The target is Methyltransferase type 11 from Flavobacterium, possibly a single domain of it.

Target sequence: MVFVFKTNIDSVSKVKKVTPKLNRLFPNSKWNFDLEDCDNILRFECKDDIIEKVIFLLKVIGFECEAL

Starting nanobody, numbered sequentially along the chain: QVQLQESGGGLVQAGGSLRLSCTTSGFTSRITIVSWFRQAPGEEREFVGAILLSLDLTYYADSVKGRFTISRDNAKNTFYLQMNSLKTEDTAVYYCAAPDGYVSRFTRAEKYDYWGQGTQVTVSS

Predicted structure:
């Protein structure tokens, strides 16, 4: 399954800030950022339980996201 | 059936501390978040903080960040809100709540299905 999020993570440095936590908490998921998109898209390939976890984690780190 | 009940409210002086409890029963695997809200007279319910159960992550409203801490005791099926450095503006009825299933906008009170009765916290100057 593929999940897509609009985020305010708009730079490589912000991607690097979140990457260790995404890798630790979702080690069996494939994800990537599309910073060329105006919505700074985060894409996840995983089971469908992760939307709430991703949104919560990004808010804890200090970012915003919205599932699309 | 899902139930939540708050306790531990009372009168406390500004600068003081108080710990609220939220005792739960009937939780299913669909319940993934427990949150605290508060409501002052004439106002809408305001988000205070949340705990995501699967990851033990906590998130707080800016107005309470650094002063309030959420924790849990699984043996007692209880969630706690530790409130430190209390201010008169923290005066409200405090509620714990849980949604029935997935919720993305977890700071929005209308997304929650199960609520306790509330416990009054009054902070005097």
């Amino acid at each position: 399954m593929v999940f897509v999020f609009k985020t305010n993570i708009d730079s490589v440095s912000k991607v690097k800030k979140v990457t260790p936590k995404l890798n630790r908490l979702f080690p069996n998921s494939k994800w990537n950022f599309d910073l060329e998109d105006c919505d700074n898209i985060l894409r996840f390939e995983c089971k469908d339980d992760i939307i709430e976890k991703v949104i919560f984690l990004l808010k804890v780190i200090g970012f915003e996201c919205e599932a699309l | 059936q899902v139930q939540l009940q708050e306790s531990g409210g009372g009168l406390v002086q500004a600068g003081g501390s108080l710990r609220l409890s939220c005792t739960t029963s009937g939780f299913t695997s669909r319940i993934t978040i427990v949150s605290w809200f508060r409501q002052a007279p004439g106002e809408e319910r305001e988000f205070v903080g949340a705990i995501l159960l699967s990851l033990d992550l906590t998130y707080y409203a800016d107005s309470v960040k650094g002063r309030f801490t959420i924790s849990r005791d699984n043996a007692k099926n209880t969630f706690y809100l530790q409130m430190n450095s209390l201010k008169t503006e923290d005066t409200a009825v405090y509620y714990c709540a849980a949604p029935d299933g997935y919720v993305s906008r977890f700071t929005r009170a209308e997304k929650y299905d199960y609520w306790g009765q509330g416990t009054q916290v009054t902070v005097s100057s």

All structures and outcomes here are computed predictions and have not been tested by experiment.

The first step made two swaps in the binder's CDR3, Tyr102→Leu + Val103→Asn. With this pair, the binder's predicted hold on the target tightened. Tyr102 had rested against target Ile51 and Glu52, whereas the smaller leucine kept only Glu52. Position 103 hydrogen-bonded to target Glu52 through its backbone both before and after. No contact was gained that would explain the improvement, and neither swap could be credited alone. Both were carried forward in the running best.

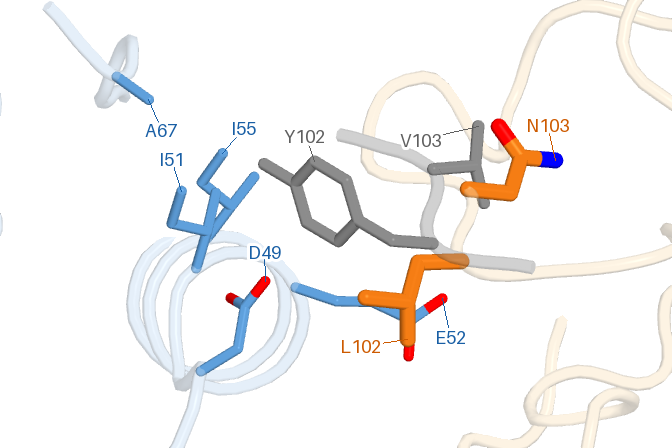
Tyr102→Leu + Val103→Asn near target Ile51, Glu52 and Ile55, with old side chains in gray, new ones in orange and target residues in blue. Dashes in these pictures mark polar contacts in a single prediction; the text follows the consensus of the predictions, so the two can differ.

The second step tried Leu57→Phe + Thr58→Gly in CDR2. The effect on predicted binding was strongly negative. Binder Leu57 had lain against target Phe56 and Leu57, while binder Thr58 only grazed target Phe56 and Val60. The variant could not be placed reliably on the target. A ring may have been too bulky, or glycine may have made the backbone too flexible, but the pair did not separate these possibilities. Both swaps were dropped.

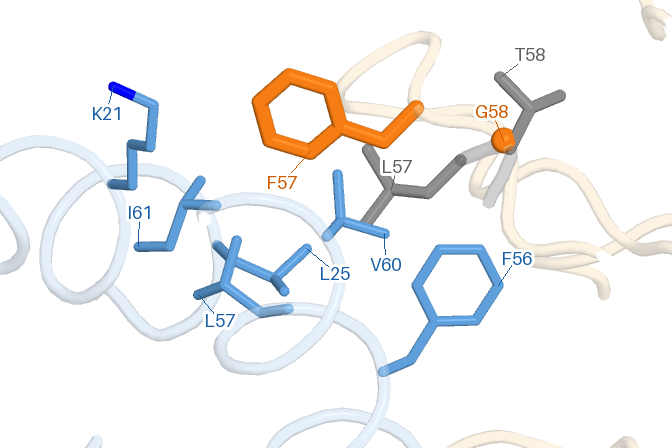
Leu57→Phe + Thr58→Gly in the binder, with target residues including Phe56, Leu57 and Val60.

The third step returned to CDR3 with Leu102→Pro. Owing to this swap, the modelled complex strengthened. Proline sat against target Glu52 just as leucine had, so the contacts did not account for the gain. Proline is more compact and also restricts the backbone, and either property might have suited the loop. This variant became the running best.

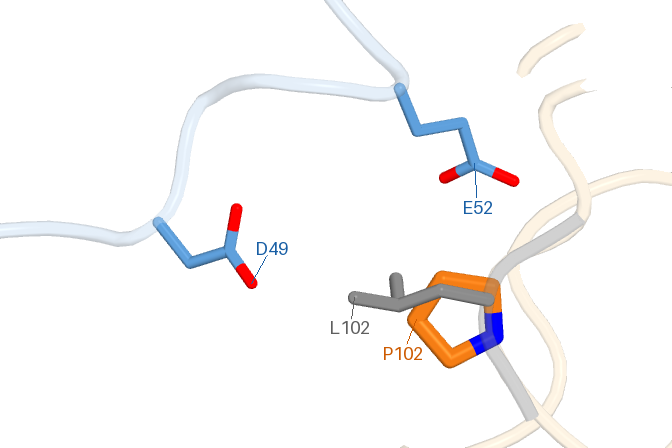
Leu102→Pro beside target Asp49 and Glu52.

The fourth step was Leu52→Ile in CDR2. The model suggested that it left affinity for the target far lower than before. Binder Leu52 had touched target Glu52, Lys53 and Phe56, all on one helix, and with isoleucine no dependable binding arrangement emerged. The two side chains are the same size, but isoleucine branches closer to the backbone, so shape probably mattered more here than hydrophobicity alone. Leucine stayed.

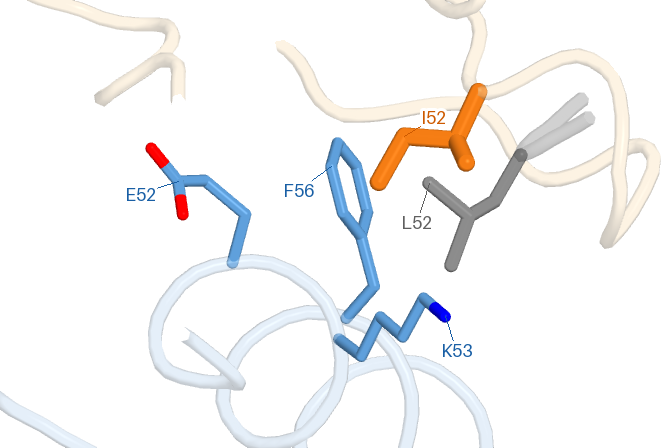
Leu52→Ile with target Glu52, Lys53 and Phe56.

The fifth step combined Leu52→Val + Phe106→Trp, in CDR2 and CDR3. With these swaps, the binder's computed hold loosened sharply. Leu52 had met target Glu52, Lys53 and Phe56, and binder Phe106 had met target Phe56 and Lys59, but the variant's position on the target was uncertain. Valine branches early, as isoleucine does, and may have shared its problem, although the larger tryptophan could also have contributed. Neither was kept.

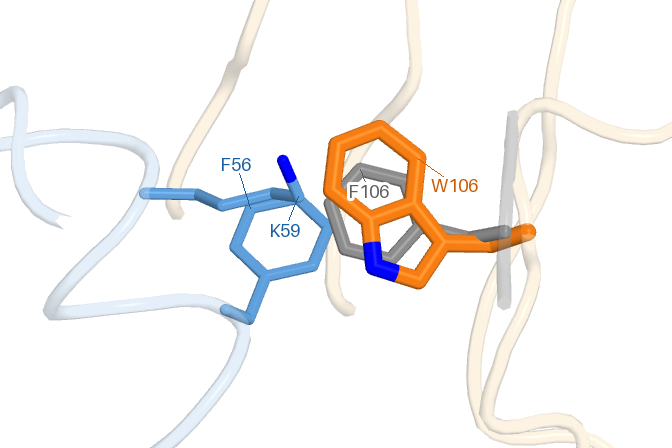
Phe106→Trp near target Phe56 and Lys59, with the variant laid onto the earlier design's pose.

The sixth step made the CDR3 swap Pro102→Asn. Its effect on predicted binding was roughly neutral. Asparagine leaned on target Glu52 as proline had. Since a more flexible residue did about as well, proline's earlier advantage over leucine may have owed less to rigidity than to shedding a larger hydrophobic group beside a charged residue. The running best retained proline.

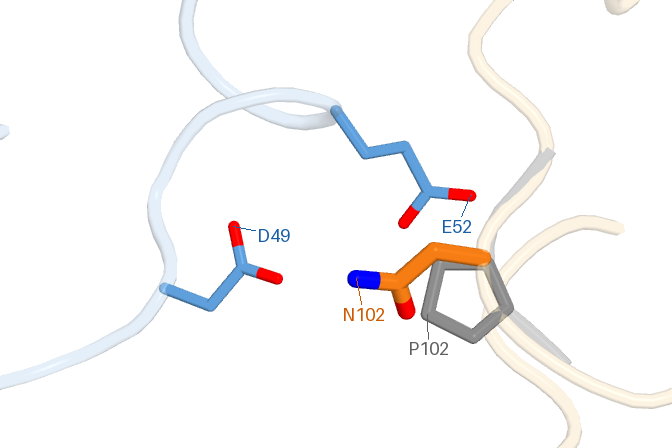
Pro102→Asn beside target Asp49 and Glu52.

The seventh step introduced Ala50→Tyr in CDR2. Owing to this change, the predicted complex weakened greatly. The alanine's methyl group had sat directly against target Phe56, and the tyrosine variant had no trustworthy fit. A small residue can serve an interface by leaving space for the partner's side chain, and tyrosine likely took up room that the target's ring needed. Alanine remained.

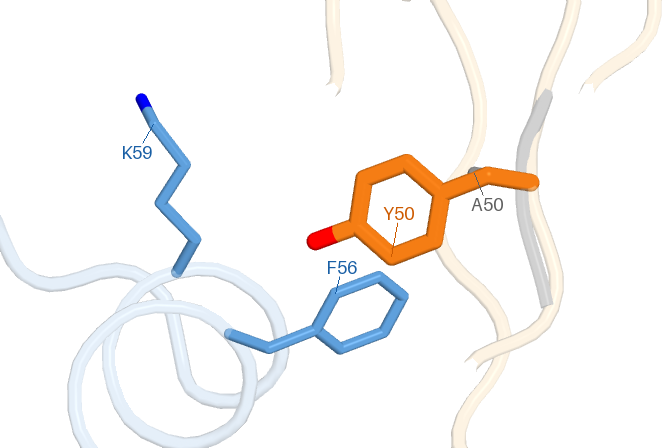
Ala50→Tyr near target Phe56 and Lys59, with the variant superimposed on the earlier design's pose.

The eighth step was Asn103→Lys in CDR3. According to the model, it left affinity lower than before. The backbone hydrogen bond to target Glu52 survived, so the contacts offered no clear reason for the decline. A lysine near a glutamate might be expected to form a salt bridge, but none appeared: opposite charges also need suitable geometry to pair. Asn103 stayed in the running best.

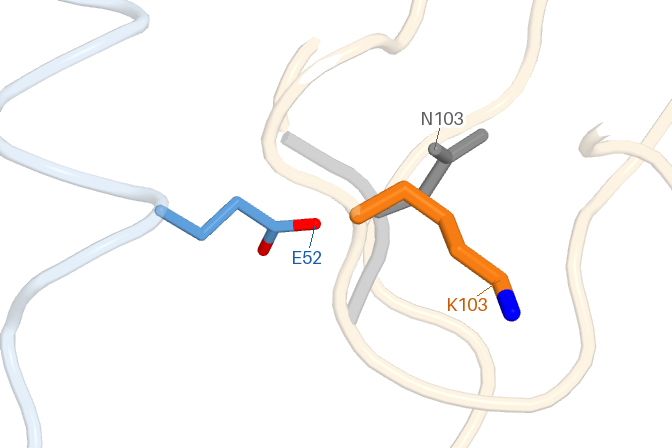
Asn103→Lys next to target Glu52.

The ninth step tested Leu57→Ile in CDR2. With this swap, the binder's expected hold on the target loosened. Leucine had reached both Phe56 and Leu57 of the target, whereas isoleucine reached only Phe56. Moving the branch toward the backbone probably left the side chain less able to cover this hydrophobic stretch of helix. The swap was set aside.

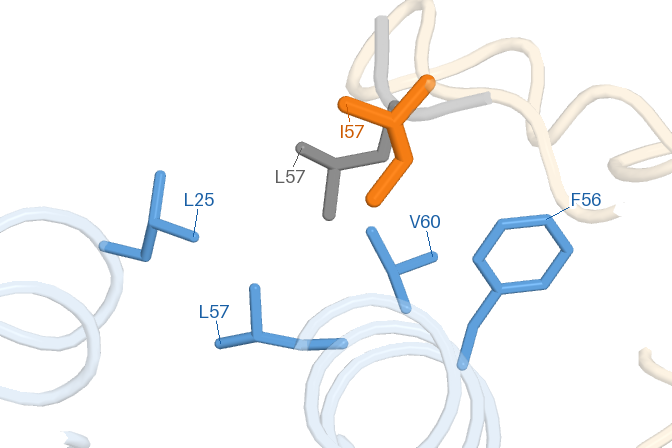
Leu57→Ile in the binder, with target Leu25, Phe56, Leu57 and Val60.

The tenth step made Phe106→Ser in CDR3. The computed effect on binding was heavily negative. The phenylalanine had pressed against target Phe56 and Lys59, and without it the model could not settle on a bound position. An aromatic ring can cover both another ring and the hydrocarbon stem of a lysine, a job that small, polar serine presumably could not do. Phe106 was retained.

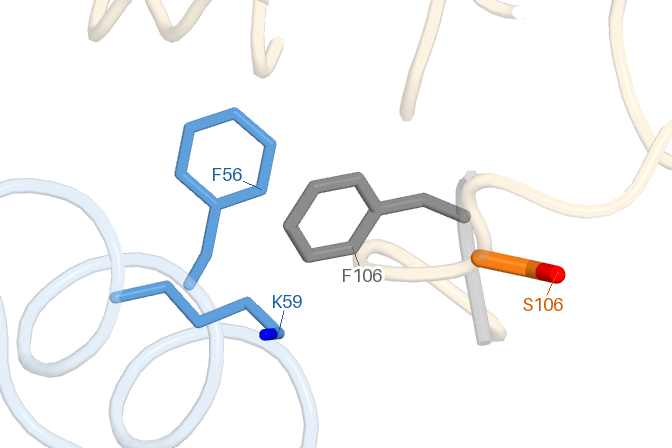
Phe106→Ser near target Phe56 and Lys59, with the variant overlaid on the earlier design's pose.

The eleventh step paired Leu52→Tyr + Ser104→Leu, in CDR2 and CDR3. As a result, the modelled complex became much weaker. Tyrosine kept leucine's contacts with target Glu52, Lys53 and Phe56 and added a hydrogen bond to Glu52. Binder Leu104 packed against target Ile51, Glu52 and Ile55, which serine had only brushed. Elsewhere, however, binder Ile33 and Pro102 both lost their contact with target Glu52. The added bulk of one or both swaps may have disturbed the surrounding fit, outweighing the local gains. The running best was unchanged.

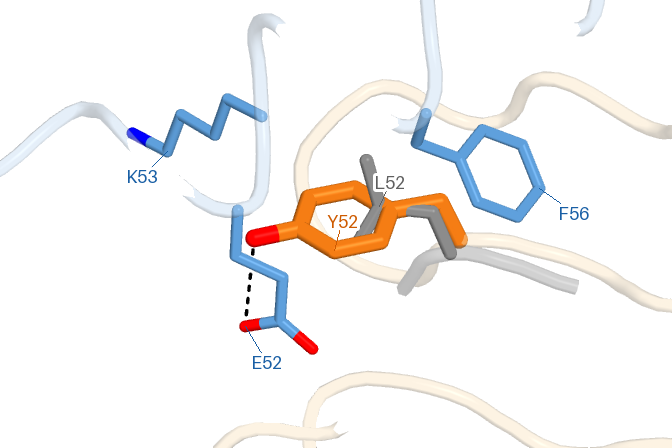
Leu52→Tyr with target Glu52, Lys53 and Phe56.

The twelfth step was Glu110→Gly in CDR3. The model suggested that it left affinity about where it was. Neither residue made lasting contact with the target, which probably explains why removing a whole charged side chain mattered so little. The swap was not carried forward.

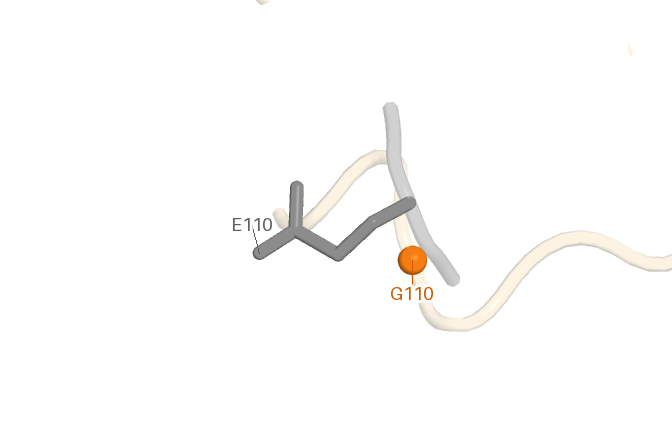
Glu110→Gly, with no target residue close enough to be drawn.

The thirteenth step made two CDR2 swaps, Leu55→Arg + Tyr59→Leu. With them, the binder's predicted grip slackened severely. Binder Leu55 had lain against target Leu25 and Lys53, and binder Tyr59 had spanned target Phe56, Lys59 and Val60. No reliable complex was obtained for the variant. Arginine may have been repelled by target Lys53, or leucine may have failed to replace the broad tyrosine ring. Both swaps were discarded, with their separate effects unknown.

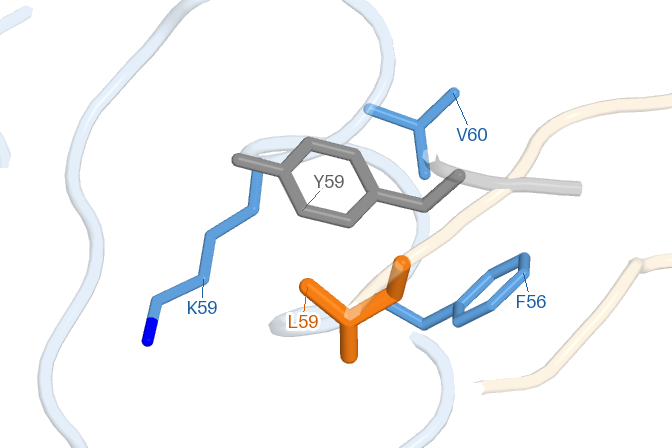
Tyr59→Leu with target Phe56, Lys59 and Val60.

The fourteenth step tried Ile51→Met in the binder's CDR2. Its effect on modelled binding was essentially neutral. Both residues made only glancing contact with target Phe56, suggesting that this side chain contributed little directly, despite lying between two interface positions. The running best kept isoleucine.

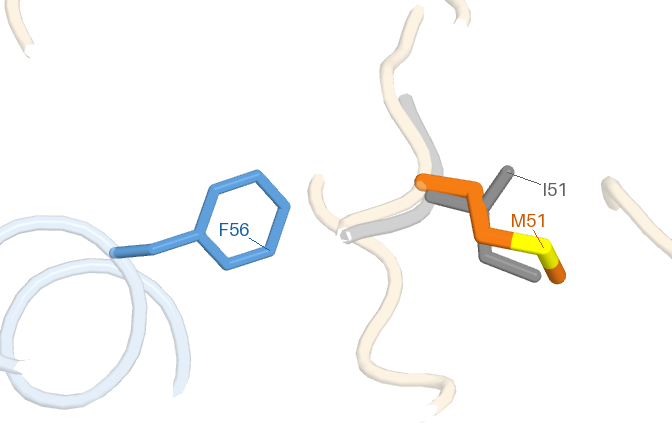
Ile51→Met in the binder, near target Phe56.

The fifteenth step was Leu55→Tyr in CDR2. After this swap, the predicted complex stayed about as strong as before. Tyrosine preserved the packing against target Leu25 and Lys53 and added a hydrogen bond to the backbone of Leu25. Polar groups give up bonds to water when they pair, which may be why the new bond brought no clear benefit. Leu55 remained.

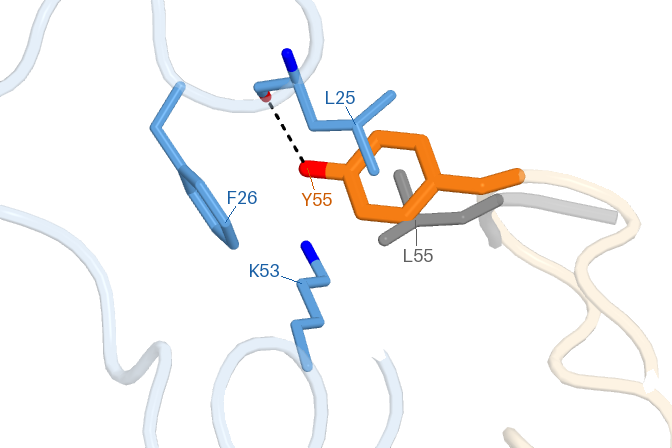
Leu55→Tyr with target Leu25, Phe26 and Lys53.

The sixteenth step introduced Leu52→His in CDR2. The model suggested that it left affinity higher than before. Histidine still lay against target Lys53 and Phe56, but it hydrogen-bonded to target Glu52, where leucine had only packed. Binder Leu55 also gained a contact with target Phe56. A compact polar ring plausibly suited a spot bordered by both charged and aromatic residues. Tyrosine had also bonded to that glutamate in a variant that fared poorly, so histidine's smaller size may have mattered, though the accompanying Ser104→Leu clouded that comparison. His52 joined the running best.

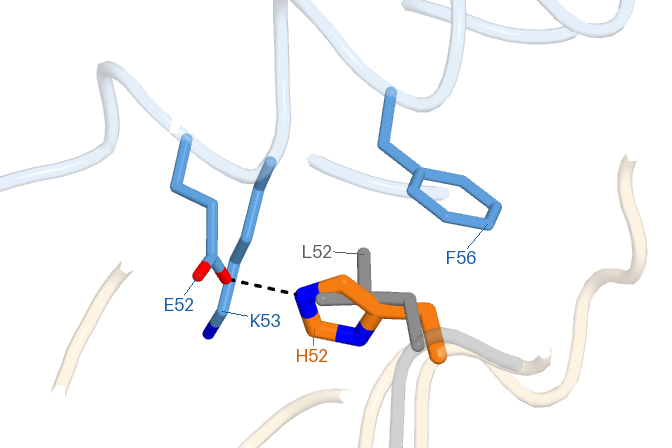
Leu52→His with target Glu52, Lys53 and Phe56.

The seventeenth step tested Gly101→Lys in CDR3. With this swap, the binder's computed hold was about unchanged. Glycine had just skimmed target Glu52, and lysine made no persistent contact with the target, so its charge apparently found no partner there. Glycine was kept.

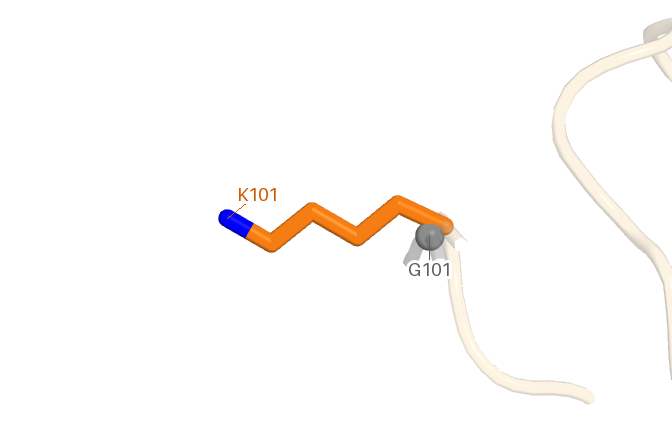
Gly101→Lys, with no target residue near enough to be shown.

The best design overall came from the sixteenth step and differed from the start by Leu52→His + Tyr102→Pro + Val103→Asn. It was predicted to bind far better than the starting nanobody, although confidence in its modelled interface was only moderate.

Its sequence: QVQLQESGGGLVQAGGSLRLSCTTSGFTSRITIVSWFRQAPGEEREFVGAIHLSLDLTYYADSVKGRFTISRDNAKNTFYLQMNSLKTEDTAVYYCAAPDGPNSRFTRAEKYDYWGQGTQVTVSS

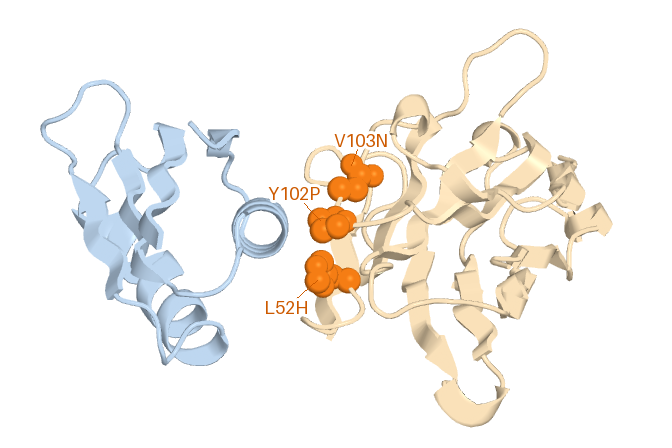
The whole final complex, with the target in pale blue, the binder in pale orange and the side chains that differ from the start as orange spheres.

Against this target, the predictions favored a binder that surrounded Phe56 and offered hydrogen bonds to Glu52 on the same helix. Binder Ile33, Ala50, His52, Leu55, Leu57, Tyr59 and Phe106 enclosed the target's ring. Among these, the model preferred small alanine to tyrosine at 50, leucine to isoleucine at 57, and aromatic phenylalanine to serine at 106. Position 55 accepted leucine or tyrosine. Tyr59 also reached target Lys59 and Val60, but it was never changed alone, so the need for its ring remained an inference.

Target Glu52 received hydrogen bonds from binder Thr32, His52 and the backbone of Asn103. Thr32, like its CDR1 neighbor Ile33, was never varied. The predictions favored histidine at binder position 52, a compact residue such as proline or asparagine at 102, and asparagine over lysine at 103. They argued against early branching at 52 or 57, bulk at 50, losing the ring at 106, and enlarging 52 and 104 together. Swaps at binder positions 51, 101 and 110, which had little or no contact with the target, offered no predicted gain.